Scientist: How does this starting nanobody sit on its target, the HigA family addiction module antidote protein from Aeromonas?

Target: MHNPPHPGELLGKKIGLKIAEAARRLGVSRVSLSRVVNCRASLTSELAYRLELAGCGMASSWLAMQNDYDLAVIRKGPQPAVKALHNEEEIK

Starting nanobody: EVQLVESGGGLVQAGGSLRLSCVASGIISEKSFMAWYRQPPGNERDWVATIFSSFTFYADSVKGRFTVSRDNAKNTLYLQMNSLEPEDTATYYCWDSKKDIWGQGTLVTVSS

Computed backbone of the complex, before any changes:
């Protein structure tokens, strides 16, 4: 069973430029962008918006993909005993 | 309002094929991601395939057997499922990242 792809996988394929040049155009460090493309760091809302301004997808789509990945990872990990915030009998 | 409607599910024998469709009521954007997920009975929803522009990605369990595609003129996302196995039994859902919405699902049952 696999998680949905980290957005870095798609970003790496979509950029079409060397990482150094893409980083310059996006106004981020080469290291920061490289970590996202190599799926070692989250694609932040700031980067998502800069990608949209640069004509590379929509910020909301990038963030939705990141959220989907993050939730898939969390669901497969251990959880403490979590109690409902409300009893079913008290729910309106 | 954008809605997604899945269809094409049914009962099929192991080794068979099905083609699922997901029709969007609004225009599908090349700048958004679309995906197929599935929920096996009694289990959580799992990722199956994603399409973005011309790029496609697949879960390892379906790679080589399933193909995701879309027809922008018809606002339709497809999932061609070949060499079906009983483990592929699930309700299949379509997802559009632009509005973070899901369809109602279409049931696929693969008999041994």
């Amino acid at each position: 069973m696999h998680n949905p792809p980290h957005p870095g996988e798609l970003l790496g394929k979509k950029i079409g430029l060397k990482i150094a040049e893409a980083a310059r155009r996006l106004g981020v460090s080469r290291v920061s962008l490289s970590r996202v493309v190599n799926c070692r760091a989250s694609l932040t809302s700031e980067l998502a918006y800069r990608l949209e301004l640069a004509g590379c997808g929509m910020a909301s789509s990038w963030l939705a993909m990141q959220n989907d990945y993050d939730l898939a990872v969390i669901r497969k990990g251990p959880q403490p005993a979590v109690k409902a915030l409300h009893n079913e009998e008290e729910i309106k | 309002e954008v809605q997604l409607v899945e269809s094409g599910g049914g009962l099929v024998q192991a080794g068979g094929s099905l083609r699922l469709s997901c029709v969007a009521s609004g225009i599908i954007s090349e700048k958004s991601f679309m995906a197929w997920y599935r929920q096996p009975p009694g289990n959580e929803r799992d990722w199956v395939a994603t399409i973005f522009s011309s790029f496609t990605f697949y879960a390892d369990s379906v790679k080589g057997r399933f193909t995701v595609s879309r027809d922008n003129a018809k606002n339709t996302l497809y999932l061609q499922m070949n060499s079906l196995e009983p483990e592929d039994t699930a309700t299949y859902y379509c997802w559009d990242s632009k509005k973070d919405i899901w369809g109602q699902g279409t049931l696929v049952t693969v008999s041994s």

Colleague: It lies against a helical surface and the neighbouring loops. Numbering each chain sequentially, without an antibody scheme, Phe33 in CDR1 meets target Leu10, Ser61, Trp62 and Met65. In CDR2, Phe52, Phe55 and Phe57 line the target between Pro5 and Lys14, while CDR3 reaches its Met58, Ser61 and Ala64. Framework Trp47 rests near the target's N-terminus. All structures and binding effects here are computed, not measured.

Scientist: The first step changes binder phenylalanine 57 to isoleucine. Which is predicted to bind more tightly, this variant or the starting design?

Colleague: The variant, which becomes the running best. Ile57 keeps the ring's contacts with target Pro5, Glu9 and Lys13, though not Leu10 in this model. Binder Lys31 and Arg45 gain backbone hydrogen bonds to target Met58 and His2 respectively, while Tyr37 loses its bond to target Asp68. The smaller side chain may let the nanobody settle differently.

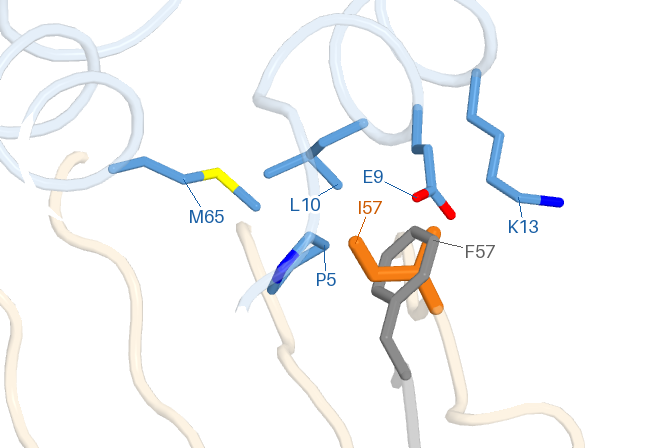
Phenylalanine 57 (gray) to isoleucine (orange), with target Pro5, Glu9, Leu10 and Lys13 in blue. In every panel, a dashed line is a polar contact in that particular model; the discussion ignores those that don't recur across predictions.

Scientist: Is predicted binding diminished by changing serine 32 to alanine in CDR1?

Colleague: No, it stays about level, and serine is kept. Either residue only grazes target Met58 and Ser61, so the hydroxyl seems to contribute little in this design.

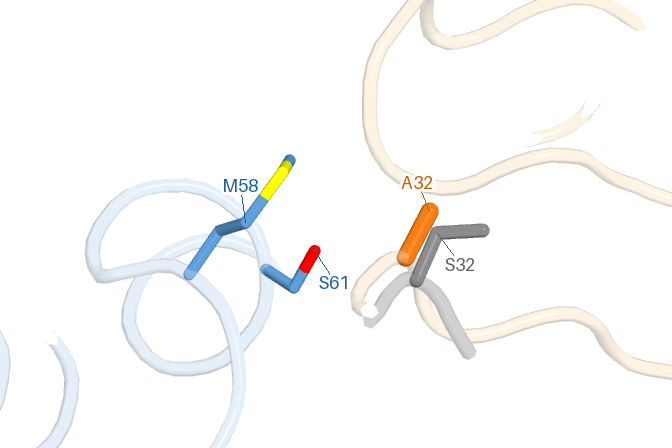
Serine 32 to alanine, beside target Met58 and Ser61.

Scientist: Is phenylalanine 33 to arginine predicted to strengthen or weaken binding?

Colleague: To weaken it greatly. The variant cannot be placed reliably, so its contacts are unknown. The ring lies against target Leu10, Trp62 and Met65, and burying a charge among those nonpolar groups is probably costly.

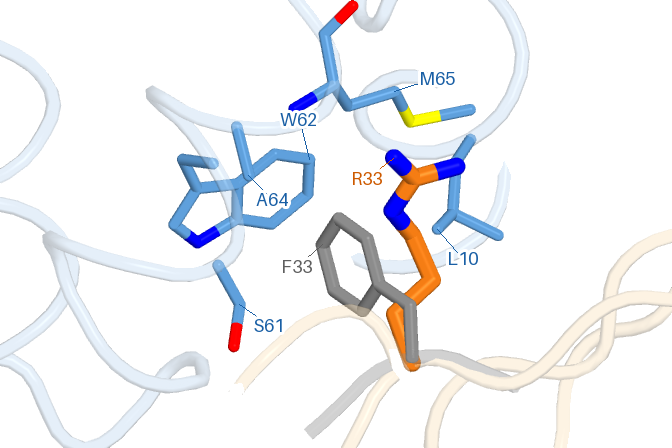
Phenylalanine 33 to arginine, overlaid on the earlier design's pose, with target Leu10, Ser61, Trp62 and Met65.

Scientist: Compare serine 32 to phenylalanine plus phenylalanine 52 to tyrosine with the running best. Which has the tighter modelled binding?

Colleague: The running best. Phe32 now leans on target Met58, which binder Lys98 stops touching. Tyr52 hydrogen-bonds to the backbone of target Gly57 but loses Cys56 and Trp62. The new bond may not repay the lost packing, though neither replacement can be blamed separately.

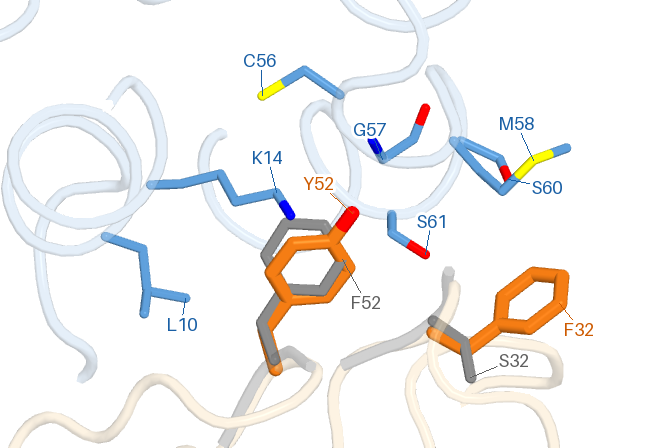
Serine 32 to phenylalanine and phenylalanine 52 to tyrosine, with target Leu10, Lys14, Gly57 and Met58.

Scientist: Does phenylalanine 33 to tryptophan diminish computed binding?

Colleague: Yes, it does. No trustworthy arrangement emerges to explain why. Tryptophan preserves aromatic character, so my inference is that its larger ring fits poorly against target Leu10, Trp62 and Met65.

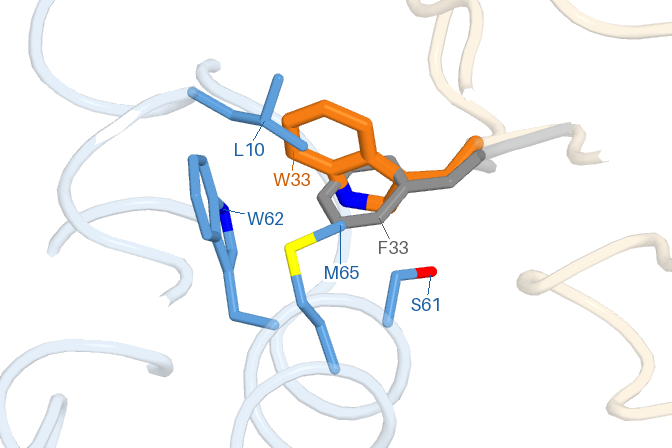
Phenylalanine 33 to tryptophan, with target Leu10, Ser61, Trp62 and Met65.

Scientist: And phenylalanine 33 to isoleucine: is binding expected to be stronger or weaker?

Colleague: Stronger, and Ile33 joins Ile57 in the running best. It touches target Leu10, Ser61, Trp62 and Met65 just as phenylalanine does, so the partners alone don't explain the gain. A compact, branched hydrophobic group may fit this patch more comfortably.

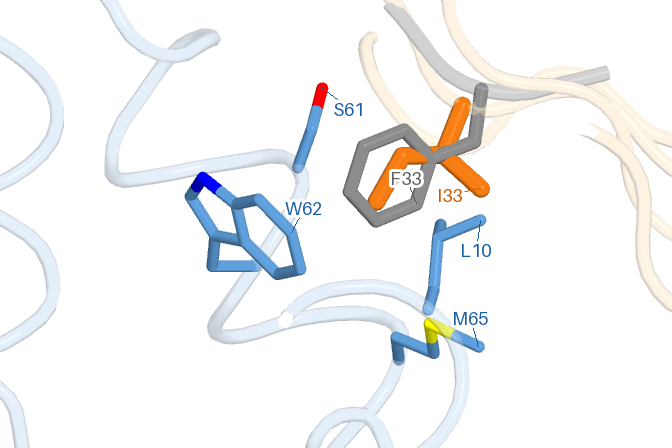
Phenylalanine 33 to isoleucine, with target Leu10, Ser61, Trp62 and Met65.

Scientist: The next step pairs threonine 50 to valine with isoleucine 57 to asparagine in CDR2. Do the predictions favor this or the running best?

Colleague: The running best, by a wide margin, and the variant's placement is uncertain. Thr50 only skims the target, whereas Ile57 here lies against its Pro5, Glu9, Leu10 and Lys13. A polar amide could spoil that packing, but the replacements aren't separated.

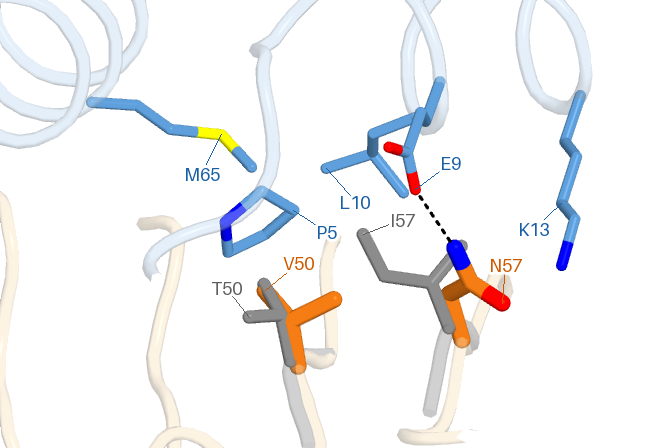
Threonine 50 to valine and isoleucine 57 to asparagine, with target Pro5, Leu10, Lys13 and Met65.

Scientist: Is modelled binding reduced by lysine 31 to threonine in CDR1?

Colleague: Yes, so lysine stays. Threonine retains contact with target Gly57 but loses Met58. Binder Arg45 also loses its backbone bond to target His2, although Tyr37 regains its bond to target Asp68. That suggests a shift extending beyond the loop.

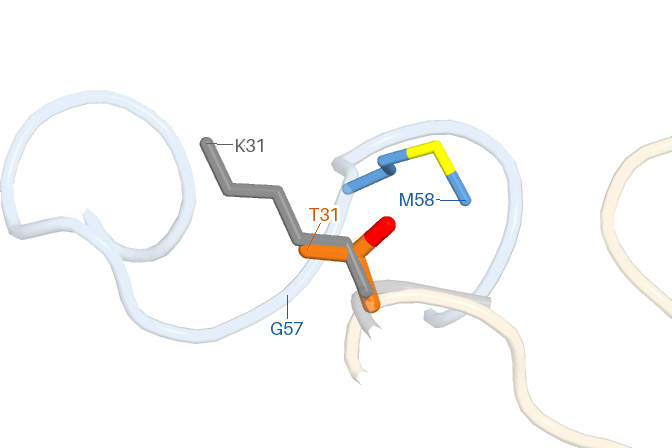
Lysine 31 to threonine, beside target Gly57 and Met58.

Scientist: Does lysine 98 to glycine in CDR3 strengthen or weaken predicted binding?

Colleague: It strengthens it greatly, and Gly98 is carried forward. The lysine's contact with target Met58 gives way to hydrogen bonds from the glycine backbone to target Ser60 and Ser61. Binder Ser32 and the Ile33 backbone also gain bonds to that Ser61. Removing the side chain plausibly lets both loops approach more closely.

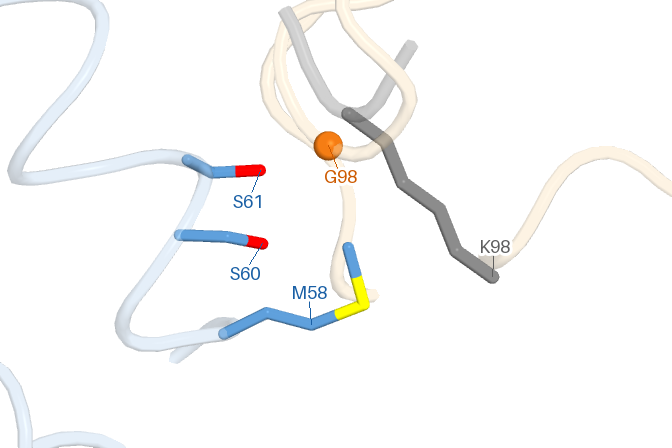
Lysine 98 to glycine, with target Met58, Ser60 and Ser61.

Scientist: Which is expected to bind more tightly, the running best or a variant changing lysine 31 to leucine?

Colleague: Neither; they look equivalent, so the replacement isn't adopted. Leucine still touches target Gly57 and keeps the backbone bond to Met58. Packing against Met58 goes, as does binder Ser32's bond to target Ser61, with no evident net cost.

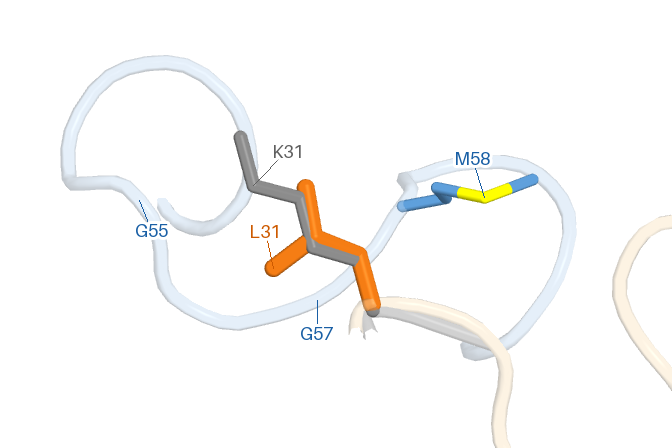
Lysine 31 to leucine, with target Gly55, Gly57 and Met58.

Scientist: Is computed binding diminished by threonine 56 to tyrosine in CDR2?

Colleague: Yes, diminished. Both residues merely brush target Lys13, and the contacts offer no explanation for the drop.

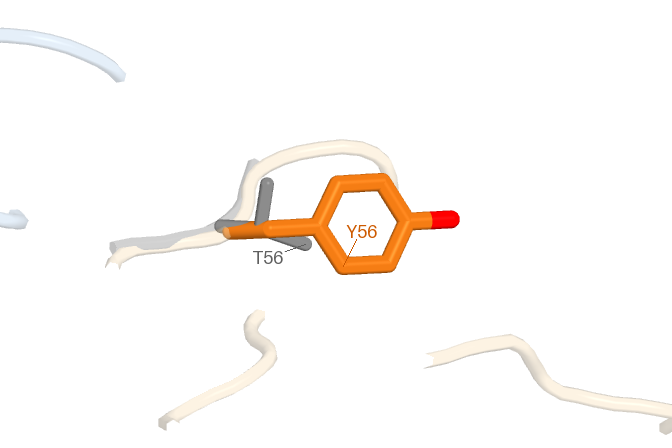
Threonine 56 to tyrosine, with no target residue near enough to draw.

Scientist: Would phenylalanine 52 to leucine raise or lower predicted affinity?

Colleague: It stays about the same, and the running best stands. Leucine keeps target Leu10, Gly57 and Trp62, trading Cys56 for Lys14, while binder Gly98 loses its bond to target Ser60. An aromatic ring appears unnecessary for covering this patch.

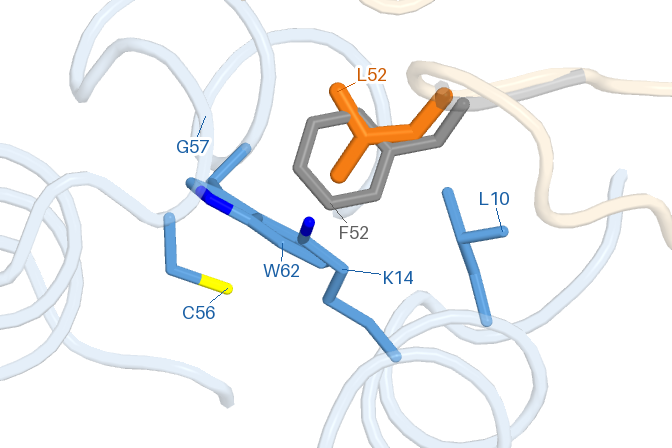
Phenylalanine 52 to leucine, with target Leu10, Lys14, Cys56, Gly57 and Trp62.

Scientist: Now take lysine 31 to leucine and phenylalanine 52 to leucine together. Which is modelled to bind more tightly, the pair or the running best?

Colleague: The pair, so both leucines are carried forward, although neither helps alone. Both touch target Gly57; Leu31 keeps the backbone bond to target Met58, and Leu52 stays against target Leu10 and Trp62. Their packing on target Met58 and Cys56 respectively is lost, as is binder Trp47's on target Pro4. Those losses don't explain a gain, but perhaps the leucines fit around the same target loop better together.

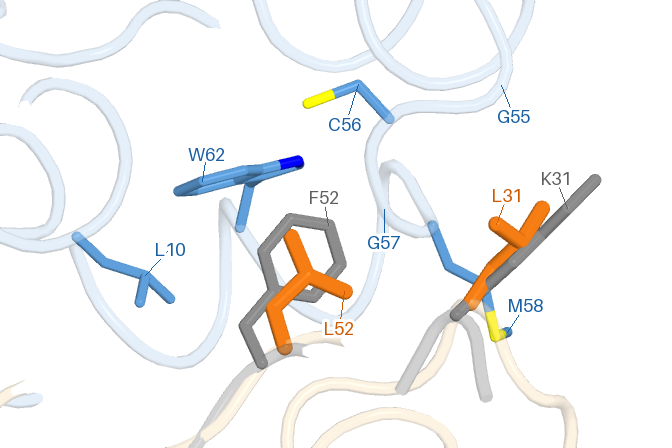
Lysine 31 to leucine and phenylalanine 52 to leucine, with target Leu10, Gly57, Met58 and Trp62.

Scientist: Does predicted binding fall with isoleucine 33 to glutamate plus threonine 50 to tyrosine?

Colleague: Yes, sharply, and the complex cannot be modelled with confidence. Ile33 and Thr50 both rest against target Met65 in the running best. A carboxylate on that nonpolar surface, a bulky ring beside it, or both could be responsible.

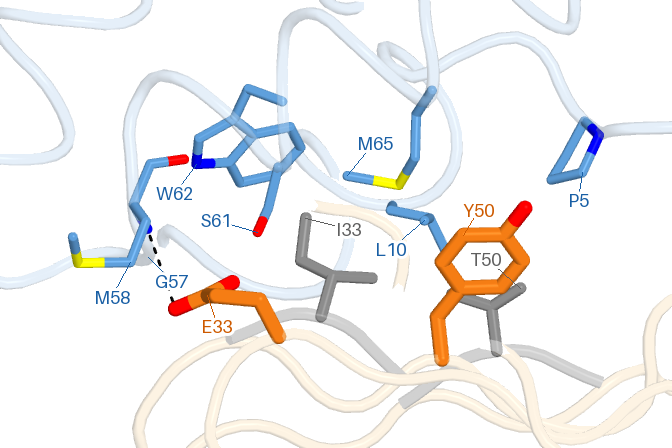
Isoleucine 33 to glutamate and threonine 50 to tyrosine, with target Leu10, Ser61, Trp62 and Met65.

Scientist: Is phenylalanine 55 to threonine, with isoleucine 57 to leucine, expected to strengthen or weaken binding?

Colleague: Neither, and they aren't kept. Thr55 still meets target Lys13 and Lys14, and Leu57 has the same partners as isoleucine. The binder's Thr56 backbone gains a hydrogen bond to target Lys13, while Glu44 loses its bond to target Met1 and Thr50 comes off target Met65. These changes may cancel.

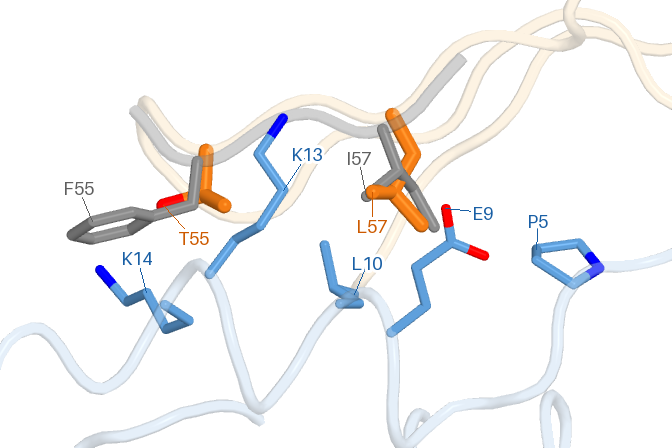
Phenylalanine 55 to threonine and isoleucine 57 to leucine, with target Pro5, Glu9, Leu10, Lys13 and Lys14.

Scientist: Set leucine 31 to phenylalanine against the running best. Which has the higher computed affinity?

Colleague: They look alike, so leucine remains. The ring adds contact with target Gly55 while preserving Gly57 and the backbone bond to Met58. Extra reach along this loop apparently buys little.

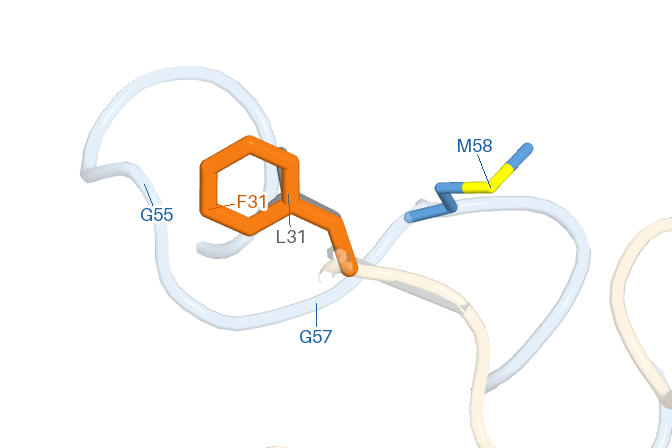
Leucine 31 to phenylalanine, with target Gly55, Gly57 and Met58.

Scientist: Is predicted binding diminished by serine 32 to glutamine?

Colleague: Yes. In the running best, Ser32 hydrogen-bonds to target Ser61, whereas glutamine makes only glancing contact with that residue and Met58. It is probably too long to reproduce the bond. The earlier, neutral alanine replacement belongs to a design lacking this bond, so that tolerance may no longer apply.

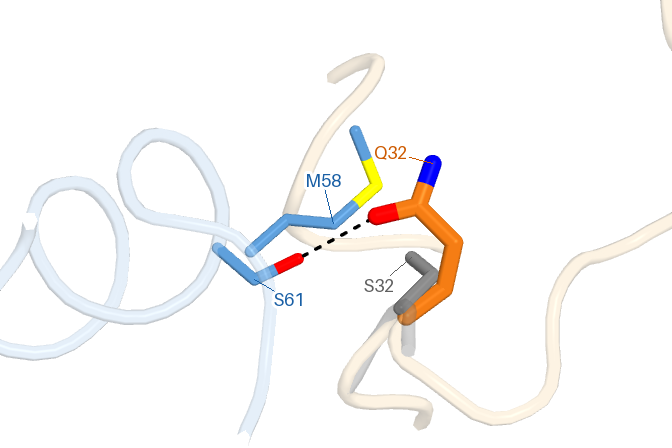
Serine 32 to glutamine, beside target Met58 and Ser61.

Scientist: Does leucine 52 to asparagine make modelled binding stronger or weaker?

Colleague: Much weaker. Asparagine keeps target Leu10 but loses Gly57 and Trp62, and binder Glu44 loses its bond to target Met1. Since the two side chains are similar in size, polarity is the likely problem.

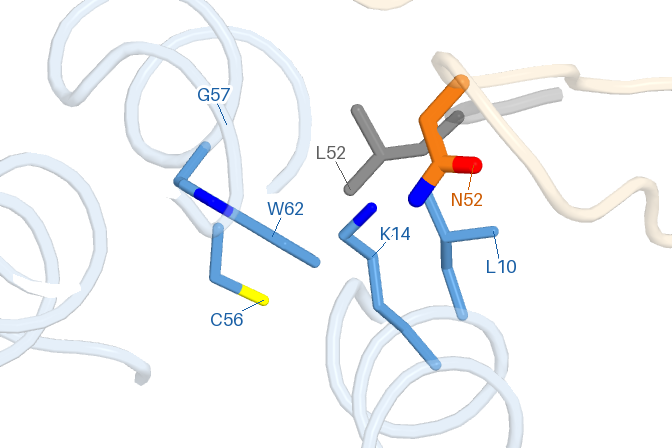
Leucine 52 to asparagine, with target Leu10, Gly57 and Trp62.

Scientist: Compare serine 29 to aspartate in CDR1 with the running best. Which is predicted to bind more tightly?

Colleague: Neither stands out, so serine stays. Aspartate rests against target Met58, which serine hardly reaches, but a charged group presumably gains little from touching methionine.

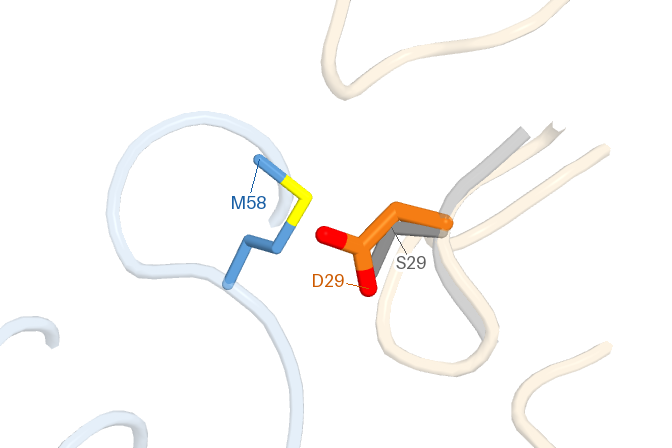
Serine 29 to aspartate, beside target Met58.

Scientist: Which design is best overall?

Colleague: The one combining lysine 31 to leucine, phenylalanine 33 to isoleucine, phenylalanine 52 to leucine, phenylalanine 57 to isoleucine and lysine 98 to glycine. Its predicted binding is far better than the starting design's, and its interface is modelled with confidence.

Final nanobody: EVQLVESGGGLVQAGGSLRLSCVASGIISELSIMAWYRQPPGNERDWVATILSSFTIYADSVKGRFTVSRDNAKNTLYLQMNSLEPEDTATYYCWDSGKDIWGQGTLVTVSS

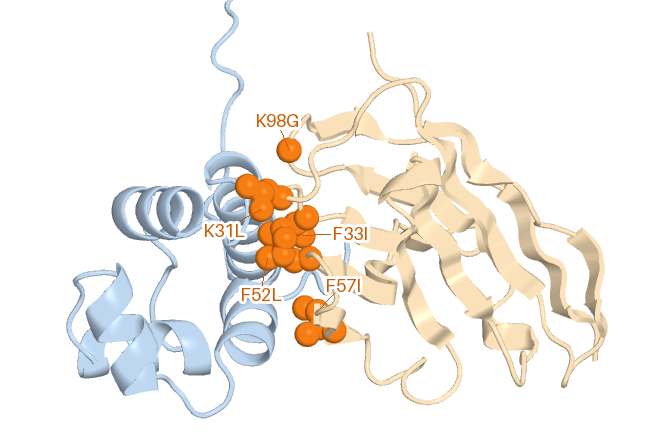
The whole final complex, with the target pale blue, the binder pale orange and side chains differing from the start as orange spheres.

Scientist: So what does this target want from a binder?

Colleague: The predictions favor medium-sized aliphatic side chains around target Leu10: Ile33 toward target Trp62 and Met65, Ile57 toward target Pro5 and Lys13, and Leu52, paired with Leu31, at target Gly57. They also favor small residues near target Ser61, where binder Ser32, Ser97 and the backbones of Ile33 and Gly98 make hydrogen bonds. Backbone pairing completes the modelled interface, joining Leu31 to target Met58 and framework Arg45 and Trp47 to target His2.

Binder positions 29 and 55 appear more forgiving, and 31 accepts phenylalanine. The predictions argue against charge or tryptophan at 33, asparagine at 52 and possibly 57, glutamine at 32, threonine at 31 and tyrosine at 56. Overall, they favor close nonpolar fit and room for backbone hydrogen bonds over added bulk.